# Mutating a minibinder against a phage ABA sandwich domain-containing protein

The site on this phage ABA sandwich domain-containing protein poses a problem of mixed chemistry. Charged, polar and hydrophobic groups lie together across strands, loops and helices, and a binder has to make up for the water it displaces from each. The starting point is a 65-residue minibinder with no reliably predicted position on the target.

Target sequence: MKIQATRKQYIPTWVNADILEELWKVNHSFYVESWVGEPRIGWFAYDIPDVRTGFHTADMYLKEIDGKLTVGFINGRHRTRWLLSKSLNFLPVGLEDSHFEKACEIGLAVARVLGHEEIEL

Starting binder: GPEPDFSLEELKIMFKDMQKNGASEEMIAFFQSQLKALVEAKGYDPSKFNFDDPVKIEEILKLLQ

Predicted starting complex, target first:
């Protein structure tokens, strides 16, 4: 399926799942440990009826809590946890555009998602 | 979908963080949409509330407890 941005300033990015998990745990108030059941219908595009033709990325940004680097979300914590439950080494997340260079430096971001790249979920 | 992504307790924490550290226009709009959704879910008319004034937002958060 296509990988589609949810918000203009949150550019789809391939992120390292293990590094994302490590950083996210620091933000314990908004950390989601698990997802149980079916993914929500609103996480997908349906350009063909009853067919998941696209995935709407989460909106993630870098932040600090007590001097420790972590991540935060506008929206998409639960779809991100659902992706992490699939044992993917890399997953697509909408990353705040101004944070891309820093995310690469810490190994969180690998590359931007290219316009032809798709994911099977 | 119609279900809020954030609980009332999470919205309270988010509000305090936004007041302390600032927030983007996108974060503010999303917070307001989530708070309006909870107000509606509790059976209130969102048009009766001020979602732009921090003092009024605190009153809404207390009401939703």
């Amino acid at each position: 399926m296509k990988i589609q941005a949810t918000r203009k300033q949150y550019i789809p990015t391939w992120v390292n799942a293990d590094i994302l998990e490590e950083l996210w745990k620091v933000n314990h108030s908004f950390y989601v440990e698990s997802w149980v059941g079916e993914p929500r219908i609103g996480w997908f595009a349906y350009d063909i009826p009853d067919v998941r033709t696209g995935f709407h990325t989460a909106d993630m940004y870098l932040k600090e809590i007590d001097g420790k680097l972590t991540v935060g979300f506008i929206n998409g914590r639960h779809r991100t946890r659902w992706l992490l439950s699939k044992s993917l080494n890399f997953l697509p997340v909408g990353l705040e555009d101004s944070h891309f260079e820093k995310a690469c430096e810490i190994g969180l971001a690998v590359a931007r998602v290219l316009g032809h790249e798709e994911i099977e979920l | 979908g119609p279900e809020p992504d954030f609980s009332l307790e999470e919205l309270k924490i988010m509000f305090k963080d936004m007041q302390k550290n600032g927030a983007s226009e996108e974060m503010i709009a999303f917070f307001q949409s989530q708070l309006k959704a909870l107000v509606e879910a509790k059976g209130y008319d969102p048009s009766k509330f001020n979602f732009d004034d921090p003092v009024k937002i605190e009153e809404i958060l207390k009401l939703l407890q």

All structures here are computed, and each change in binding is a model's assessment of the variant's interface, with nothing measured. Mutations are always in the binder, and each design is made from and compared with the reference, the best design up to that point.

## Design 1: D17->T

D17, in the first helix, has no assignable contacts because the starting binder has no settled placement. Threonine here is predicted to impair binding, so the starting sequence remains the reference. The variant is also unplaced, leaving no contacts to explain the loss.

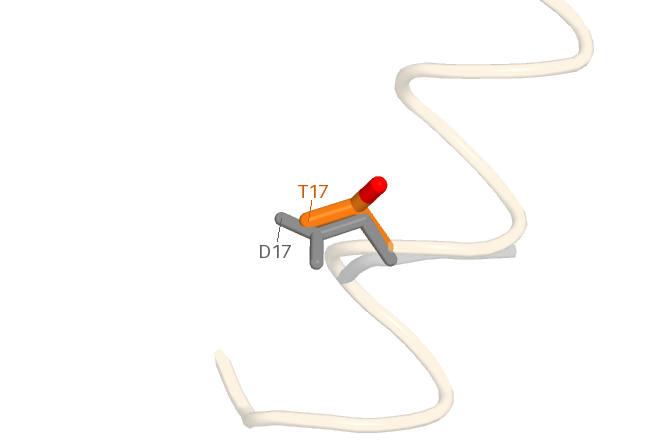
D17->T, with the old binder overlaid on the new pose and no target residue near enough to draw; close-ups show old side chains in gray, new ones in orange and target residues in blue. Here and below, any dashes link polar atoms that lie close in one sampled model; a bond that most other predictions lack is treated as absent in the text.

## Design 2: E10->I

E10, also in the first helix and without known partners, becomes a branched hydrophobic residue. The design ranks worse and is set aside. Its position on the target is still uncertain, so the cause is unclear.

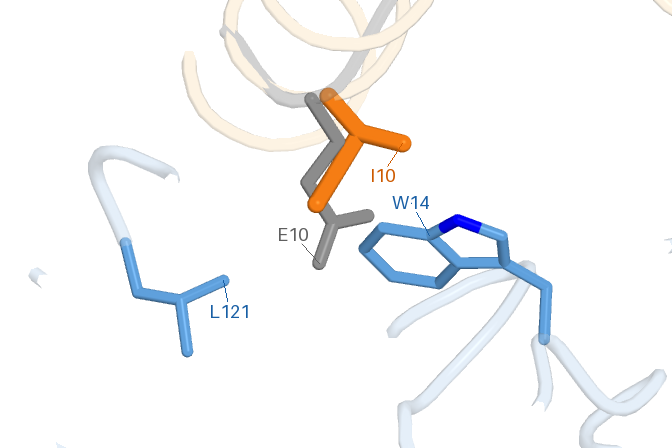
E10->I near target W14 and L121, with the old binder overlaid on the new pose.

## Design 3: F30->Q

Binder F30, in the second helix, likewise has no defined contacts. Glutamine brings a predicted gain, and this design becomes the reference. The binder now takes a definite position, with Q30 packing against target I74 and hydrogen bonding to its backbone and to target R7. An amide can satisfy polar groups that a phenyl ring would only cover, which may explain the gain.

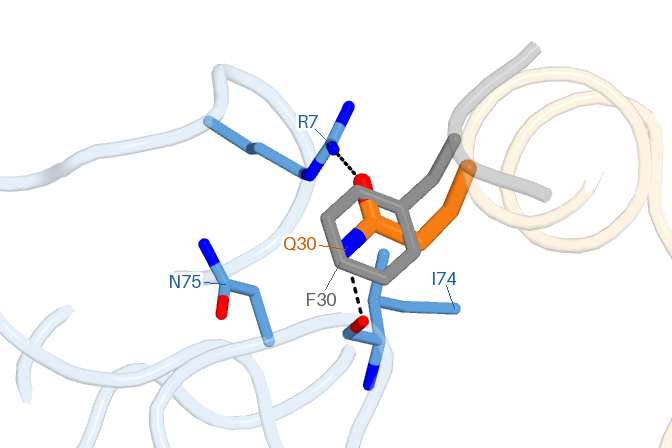
F30->Q with target R7, I74 and N75.

## Design 4: F6->L/Q30->A

F6, in the N-terminal loop, rests against target F30 and R77, while Q30 engages target R7 and I74. Changing both gives a large predicted loss, and neither mutation is kept. The binder no longer has a dependable placement. Losing the ring, the amide or both could be responsible.

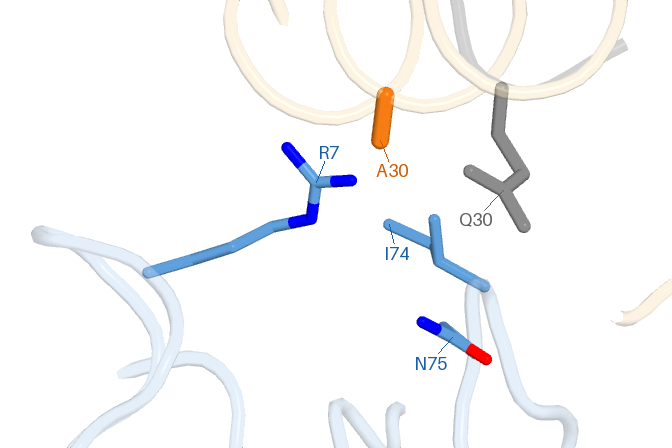
Q30->A with target R7, I74 and N75.

## Design 5: F6->Y/A29->L

F6 lies against target F30 and R77, and A29, in the second helix, has no consistent partner. The pair is predicted to improve binding greatly and becomes the reference.

Y6 keeps the ring's packing and adds a hydrogen bond to the backbone of target F73, while L29 reaches target R7 and I74. The binder also shifts: D5 now packs against target R77 and hydrogen bonds to its backbone, and E26 meets target Y61. In exchange, I13, D17 and M27 lose their contacts with target S29, K63 and I74, respectively. The added hydroxyl and the larger hydrophobic side chain are both plausible contributors, and their effects cannot be separated.

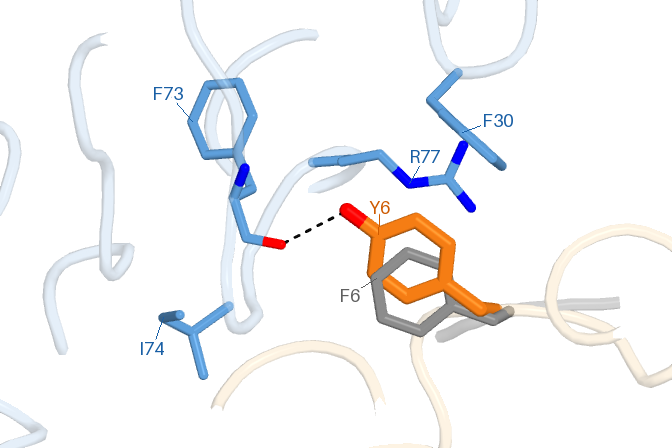
F6->Y with target F30, F73, I74 and R77.

## Design 6: E3->D/K16->E/M27->Y

E3, in the N-terminal loop, forms a salt bridge with target R40. K16, in the first helix, makes no regular contact, and M27, in the second, packs against target Y61. This design ranks better, and all three mutations pass into the new reference.

D3 preserves the salt bridge, E16 has no regular partner either, and Y27 only grazes target F30, Y61 and K63. Nearby, D5 gains packing with target G76. A shorter acid might draw the loop closer, or the added negative charge might suit the site's arginines, but the contacts single out no mutation.

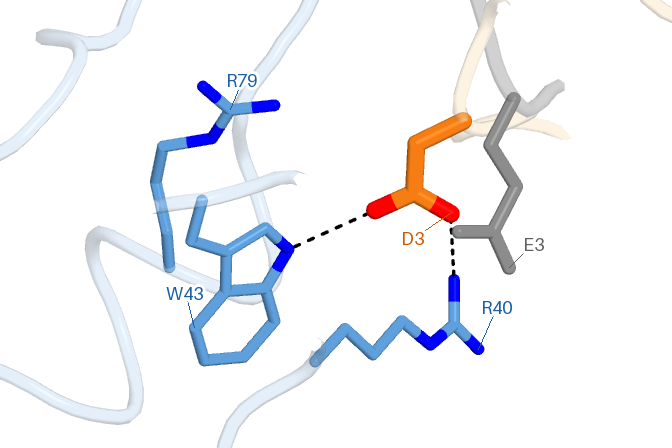
E3->D with target R40, W43 and R79.

## Design 7: M14->A/E26->Y

M14, in the first helix, packs against target F30. E26, in the second, lies against target Y61 and H99, close to the like charge of target E96. A large predicted loss follows, and the reference stands. No reliable binding position remains. Any relief of charge repulsion seems outweighed by lost methionine packing, a poorly fitting tyrosine, or both.

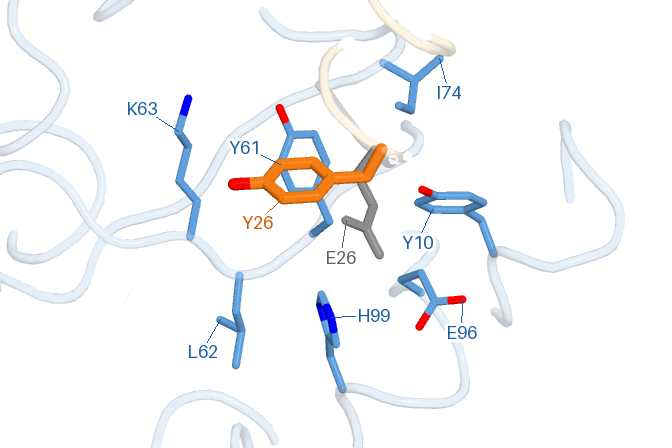
E26->Y overlaid on the reference pose, with target Y10, Y61, K63, E96 and H99.

## Design 8: D3->P/E10->P/Y27->L

D3 pairs with target R40, E10 bridges to target R77 while packing against target F30, and Y27 makes only glancing contacts. The variant ranks far worse and is dropped. Its placement becomes uncertain, plausibly because both acids are gone and proline can distort the first helix.

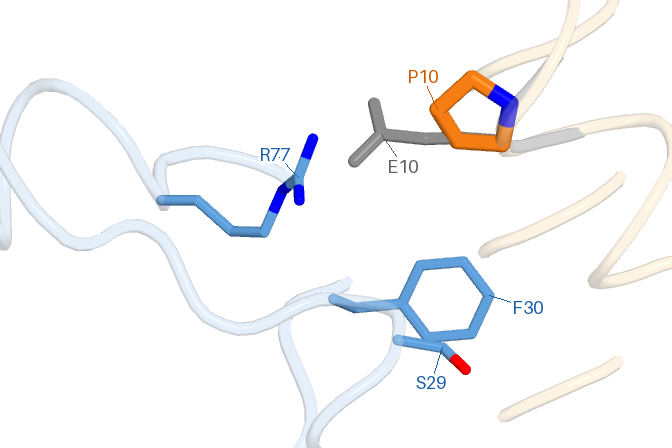
E10->P overlaid on the reference pose, with target S29, F30 and R77.

## Design 9: P4->L/E10->M/E26->I

Loop residue P4 brushes target R40, E10 touches target F30 and R77, and E26 touches target Y61 and H99. These hydrophobic replacements are predicted to impair binding severely and are not retained. The model cannot place the variant with confidence. Methionine cannot form E10's salt bridge, although the other mutations may also contribute.

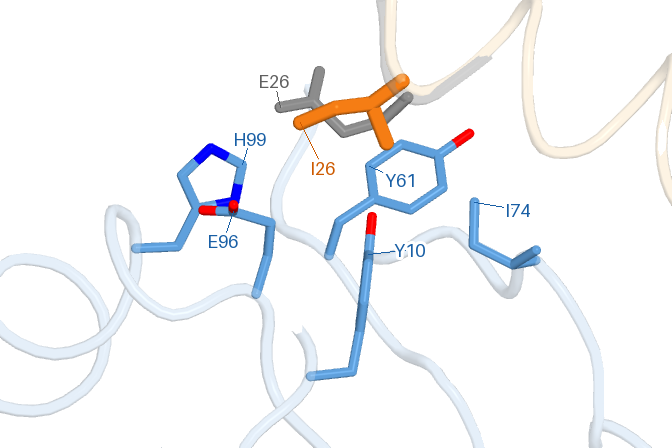
E26->I overlaid on the reference pose, with target Y10, Y61, I74, E96 and H99.

## Design 10: Y6->G

Y6 packs against target F30 and R77 and hydrogen bonds to the target F73 backbone. Glycine produces a large predicted loss, leaving the reference unchanged. This mutation alone costs the binder its defined position. Y6 therefore looks like an anchor, though glycine may also make the loop too flexible.

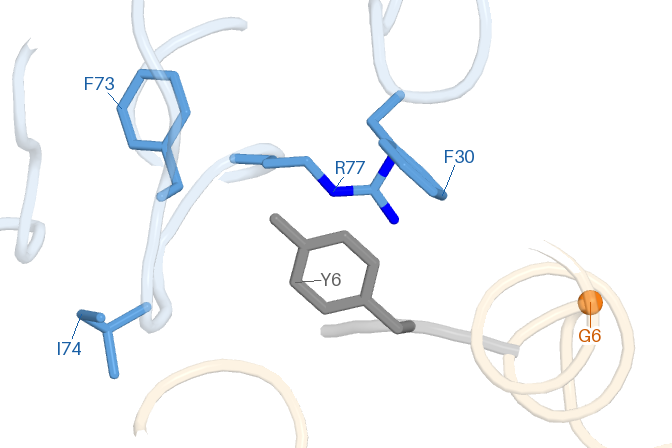
Y6->G overlaid on the reference pose, with target F30, F73, I74 and R77.

## Design 11: Y6->W/E10->F

Y6 and E10 both contact target F30 and R77, and Y6 also bonds to the target F73 backbone. With tryptophan and phenylalanine, the design ranks far worse and is discarded. The binder moves to another surface, where W6 meets target I3, W14, L88 and P92, and F10 meets target M1, F44, F55 and W82. The rings find hydrophobic partners there, but apparently cannot replace the original polar interactions.

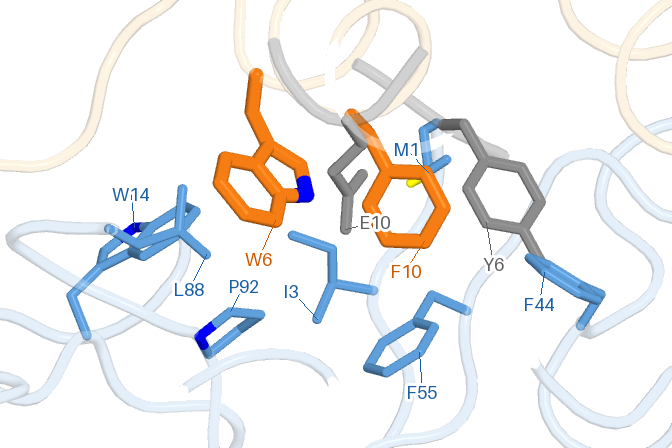
Y6->W/E10->F with target M1, I3, W14, F44, F55, L88 and P92, the old binder overlaid on the new pose.

## Design 12: Q34->S

Q34, in the second helix, hydrogen bonds to the backbone of target I74. Serine leaves predicted binding about the same, and the reference keeps Q34. S34 only skims target I74, while packing is lost between E26 and target H99 and between Q30 and target Y61. These contacts and the Q34 hydrogen bond seem to contribute little.

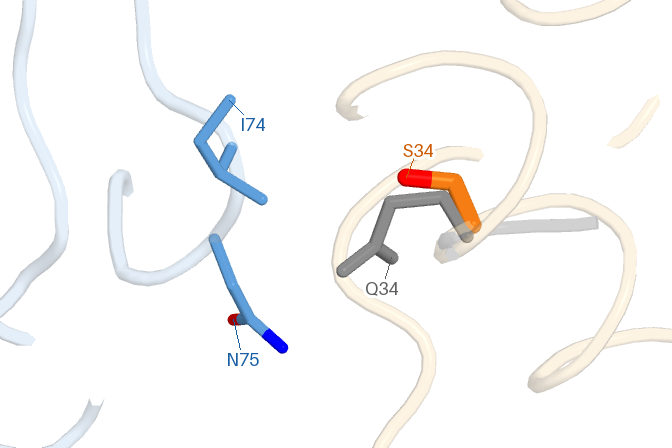
Q34->S with target I74 and N75.

## Design 13: D5->T/S33->W

D5 lies along target N75, G76 and R77, hydrogen bonding to the G76 and R77 backbone and to H78, and forming a salt bridge with R77. S33, in the second helix, lightly touches target R7 and I74. The result is a large predicted loss, and the pair is not adopted.

The binder shifts, with T5 hardly reaching target R77 and W33 packing against target I74 and N75. Loss of the aspartate's network is a likely cause, but the bulky tryptophan could also be displacing the binder.

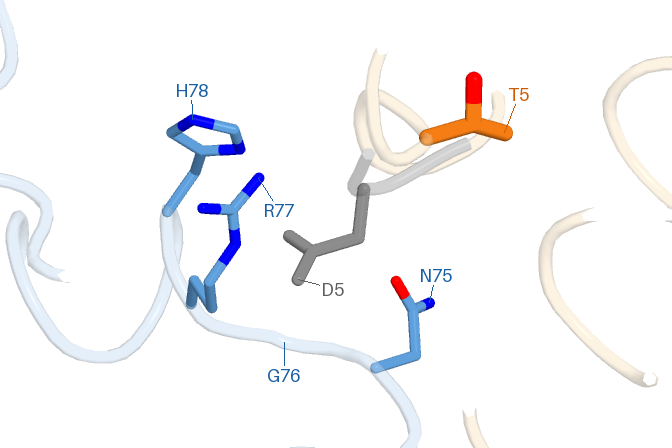
D5->T with target N75, G76, R77 and H78.

## Design 14: E10->K

E10 packs against target F30 and pairs with target R77. Reversing its charge is predicted to impair binding sharply, so E10 stays. The variant has no settled position. Lysine would turn attraction to the arginine into repulsion, and the losses in every design carrying a neutral replacement also fit a preference for an acid.

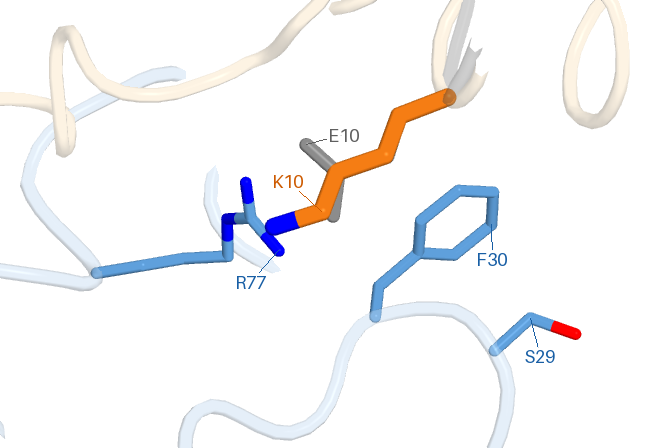
E10->K overlaid on the reference pose, with target S29, F30 and R77.

## Design 15: P4->Y/I13->L/Y27->I

P4 brushes target R40, I13 in the first helix packs against target F30, and Y27 grazes target F30, Y61 and K63. This combination ranks far worse and goes no further. Confidence in the placement disappears, which these modest contacts do not readily explain. Altered loop shape or helix packing is possible.

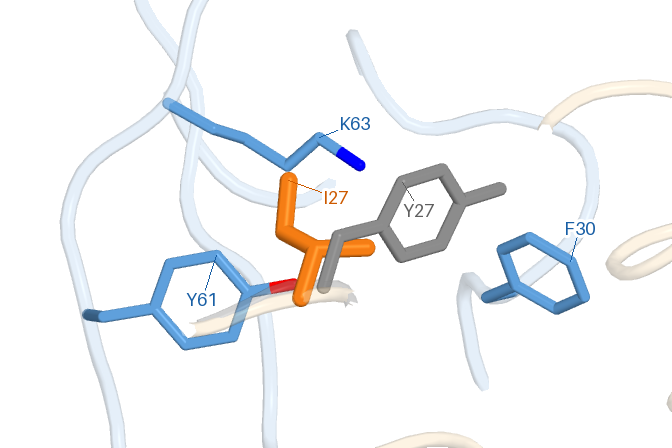
Y27->I overlaid on the reference pose, with target F30, Y61 and K63.

## Design 16: D3->K

D3 makes a salt bridge with target R40. Lysine gives a large predicted loss and is not carried forward. The binder is left without a reliable position. Both glutamate and aspartate have paired with this arginine, so charge complementarity is the likely requirement.

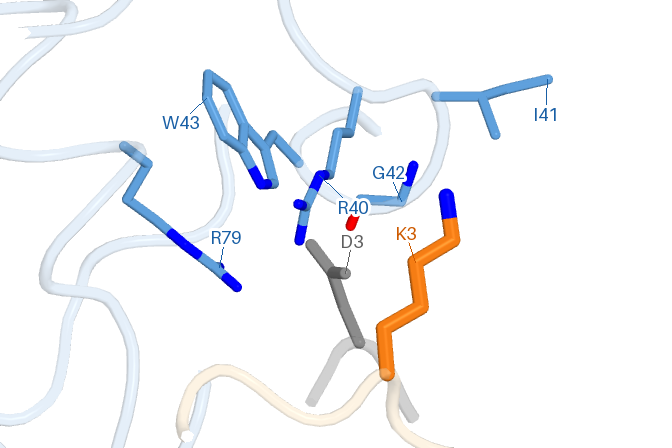
D3->K overlaid on the reference pose, with target R40, W43 and R79.

## Design 17: D3->E/E10->Q/Q30->F

D3 pairs with target R40, and E10 contacts target F30 and R77. Q30, in the current reference, hydrogen bonds to target Y61 and packs against target Y61, F73 and I74. The design ranks far worse, and the reference holds.

No dependable placement emerges. Since E3 has already supported the salt bridge, neutralizing E10 and removing the Q30 amide are the likelier causes.

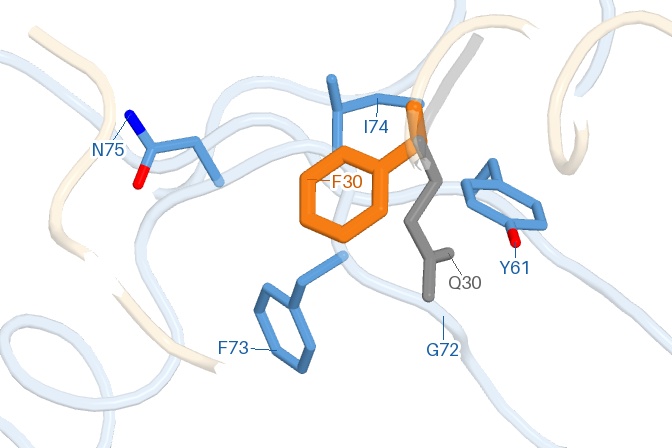
Q30->F overlaid on the reference pose, with target Y61, F73, I74 and N75.

## Design 18: D5->K/Q30->F

D5 engages the target from N75 to H78, and Q30 sits against target Y61, F73 and I74. Together the mutations are predicted to impair binding heavily, and neither is kept. The binder's position is again unresolved. Lysine would face target R77 with a like charge, and phenylalanine cannot replace the amide's hydrogen bond, so either could account for the loss.

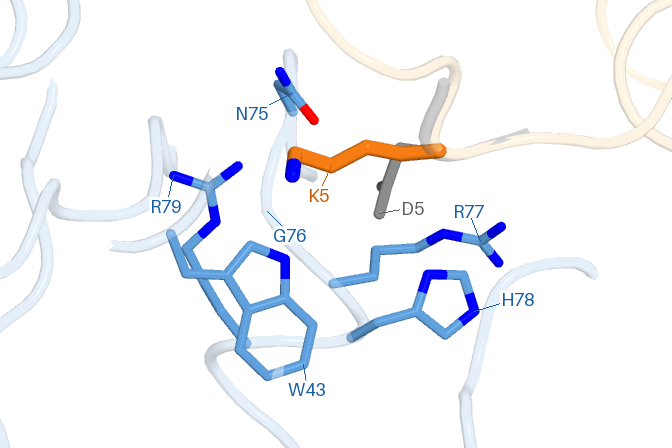
D5->K overlaid on the reference pose, with target N75, G76, R77 and H78.

## Design 19: Y6->F/E26->M/Q30->H

Y6 contacts target F30, R77 and the F73 backbone, E26 rests against target Y61 and H99, and Q30 bonds to target Y61 while packing beside it. The outcome is a large predicted loss, with no change of reference. The variant cannot be placed reliably. F6 allowed a defined position in design 3, so the missing hydroxyl may be only part of the cause, alongside altered fit around target Y61.

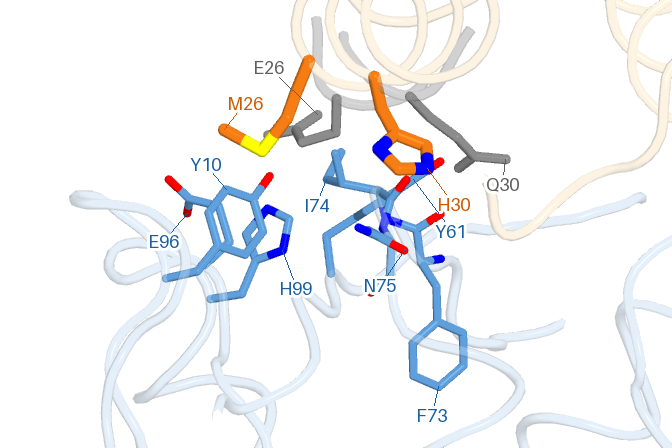
Q30->H and E26->M overlaid on the reference pose, with target Y61, F73, I74, E96 and H99.

## What the predictions favor at this site

Design 6 is the best overall, ranking far better than the start with a confidently predicted interface. It carries E3->D/F6->Y/K16->E/M27->Y/A29->L/F30->Q.

Final binder: GPDPDYSLEELKIMFEDMQKNGASEEYILQFQSQLKALVEAKGYDPSKFNFDDPVKIEEILKLLQ

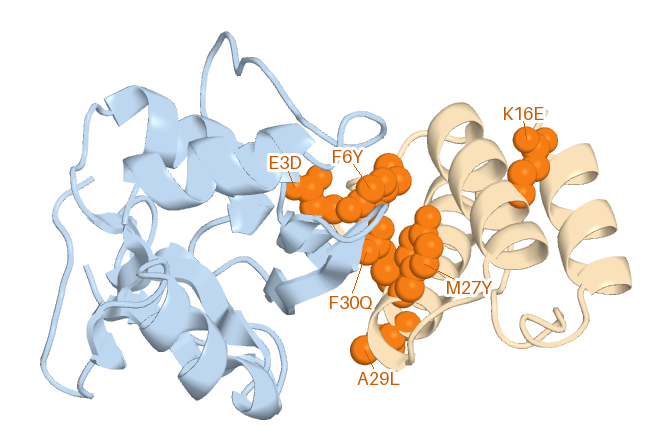
The final complex, with the target pale blue, the binder pale orange and side chains that differ from the start as orange spheres.

The predictions favor acids facing the target's arginines: binder position 3 at R40, and positions 5 and 10 at R77. Single charge reversals support this at 3 and 10, while the case for D5 rests on its hydrogen bond network and on combined mutations.

Binder position 6 favors an aromatic ring against target F30 and R77, with tyrosine also reaching the F73 backbone. Binder I13 and M14 add hydrophobic cover to target F30, though neither is tested alone. In the second helix, position 30 favors glutamine, which combines packing with hydrogen bonding near target Y61 and I74. Binder L29 supplies neighboring packing and E26 lies against target Y61, with their individual value unresolved. Position 34 tolerates serine.

The changes to avoid, on these predictions, are positive charges opposite the arginines, removal of the ring at position 6 and hydrophobic replacements for the interface's acids or for Q30.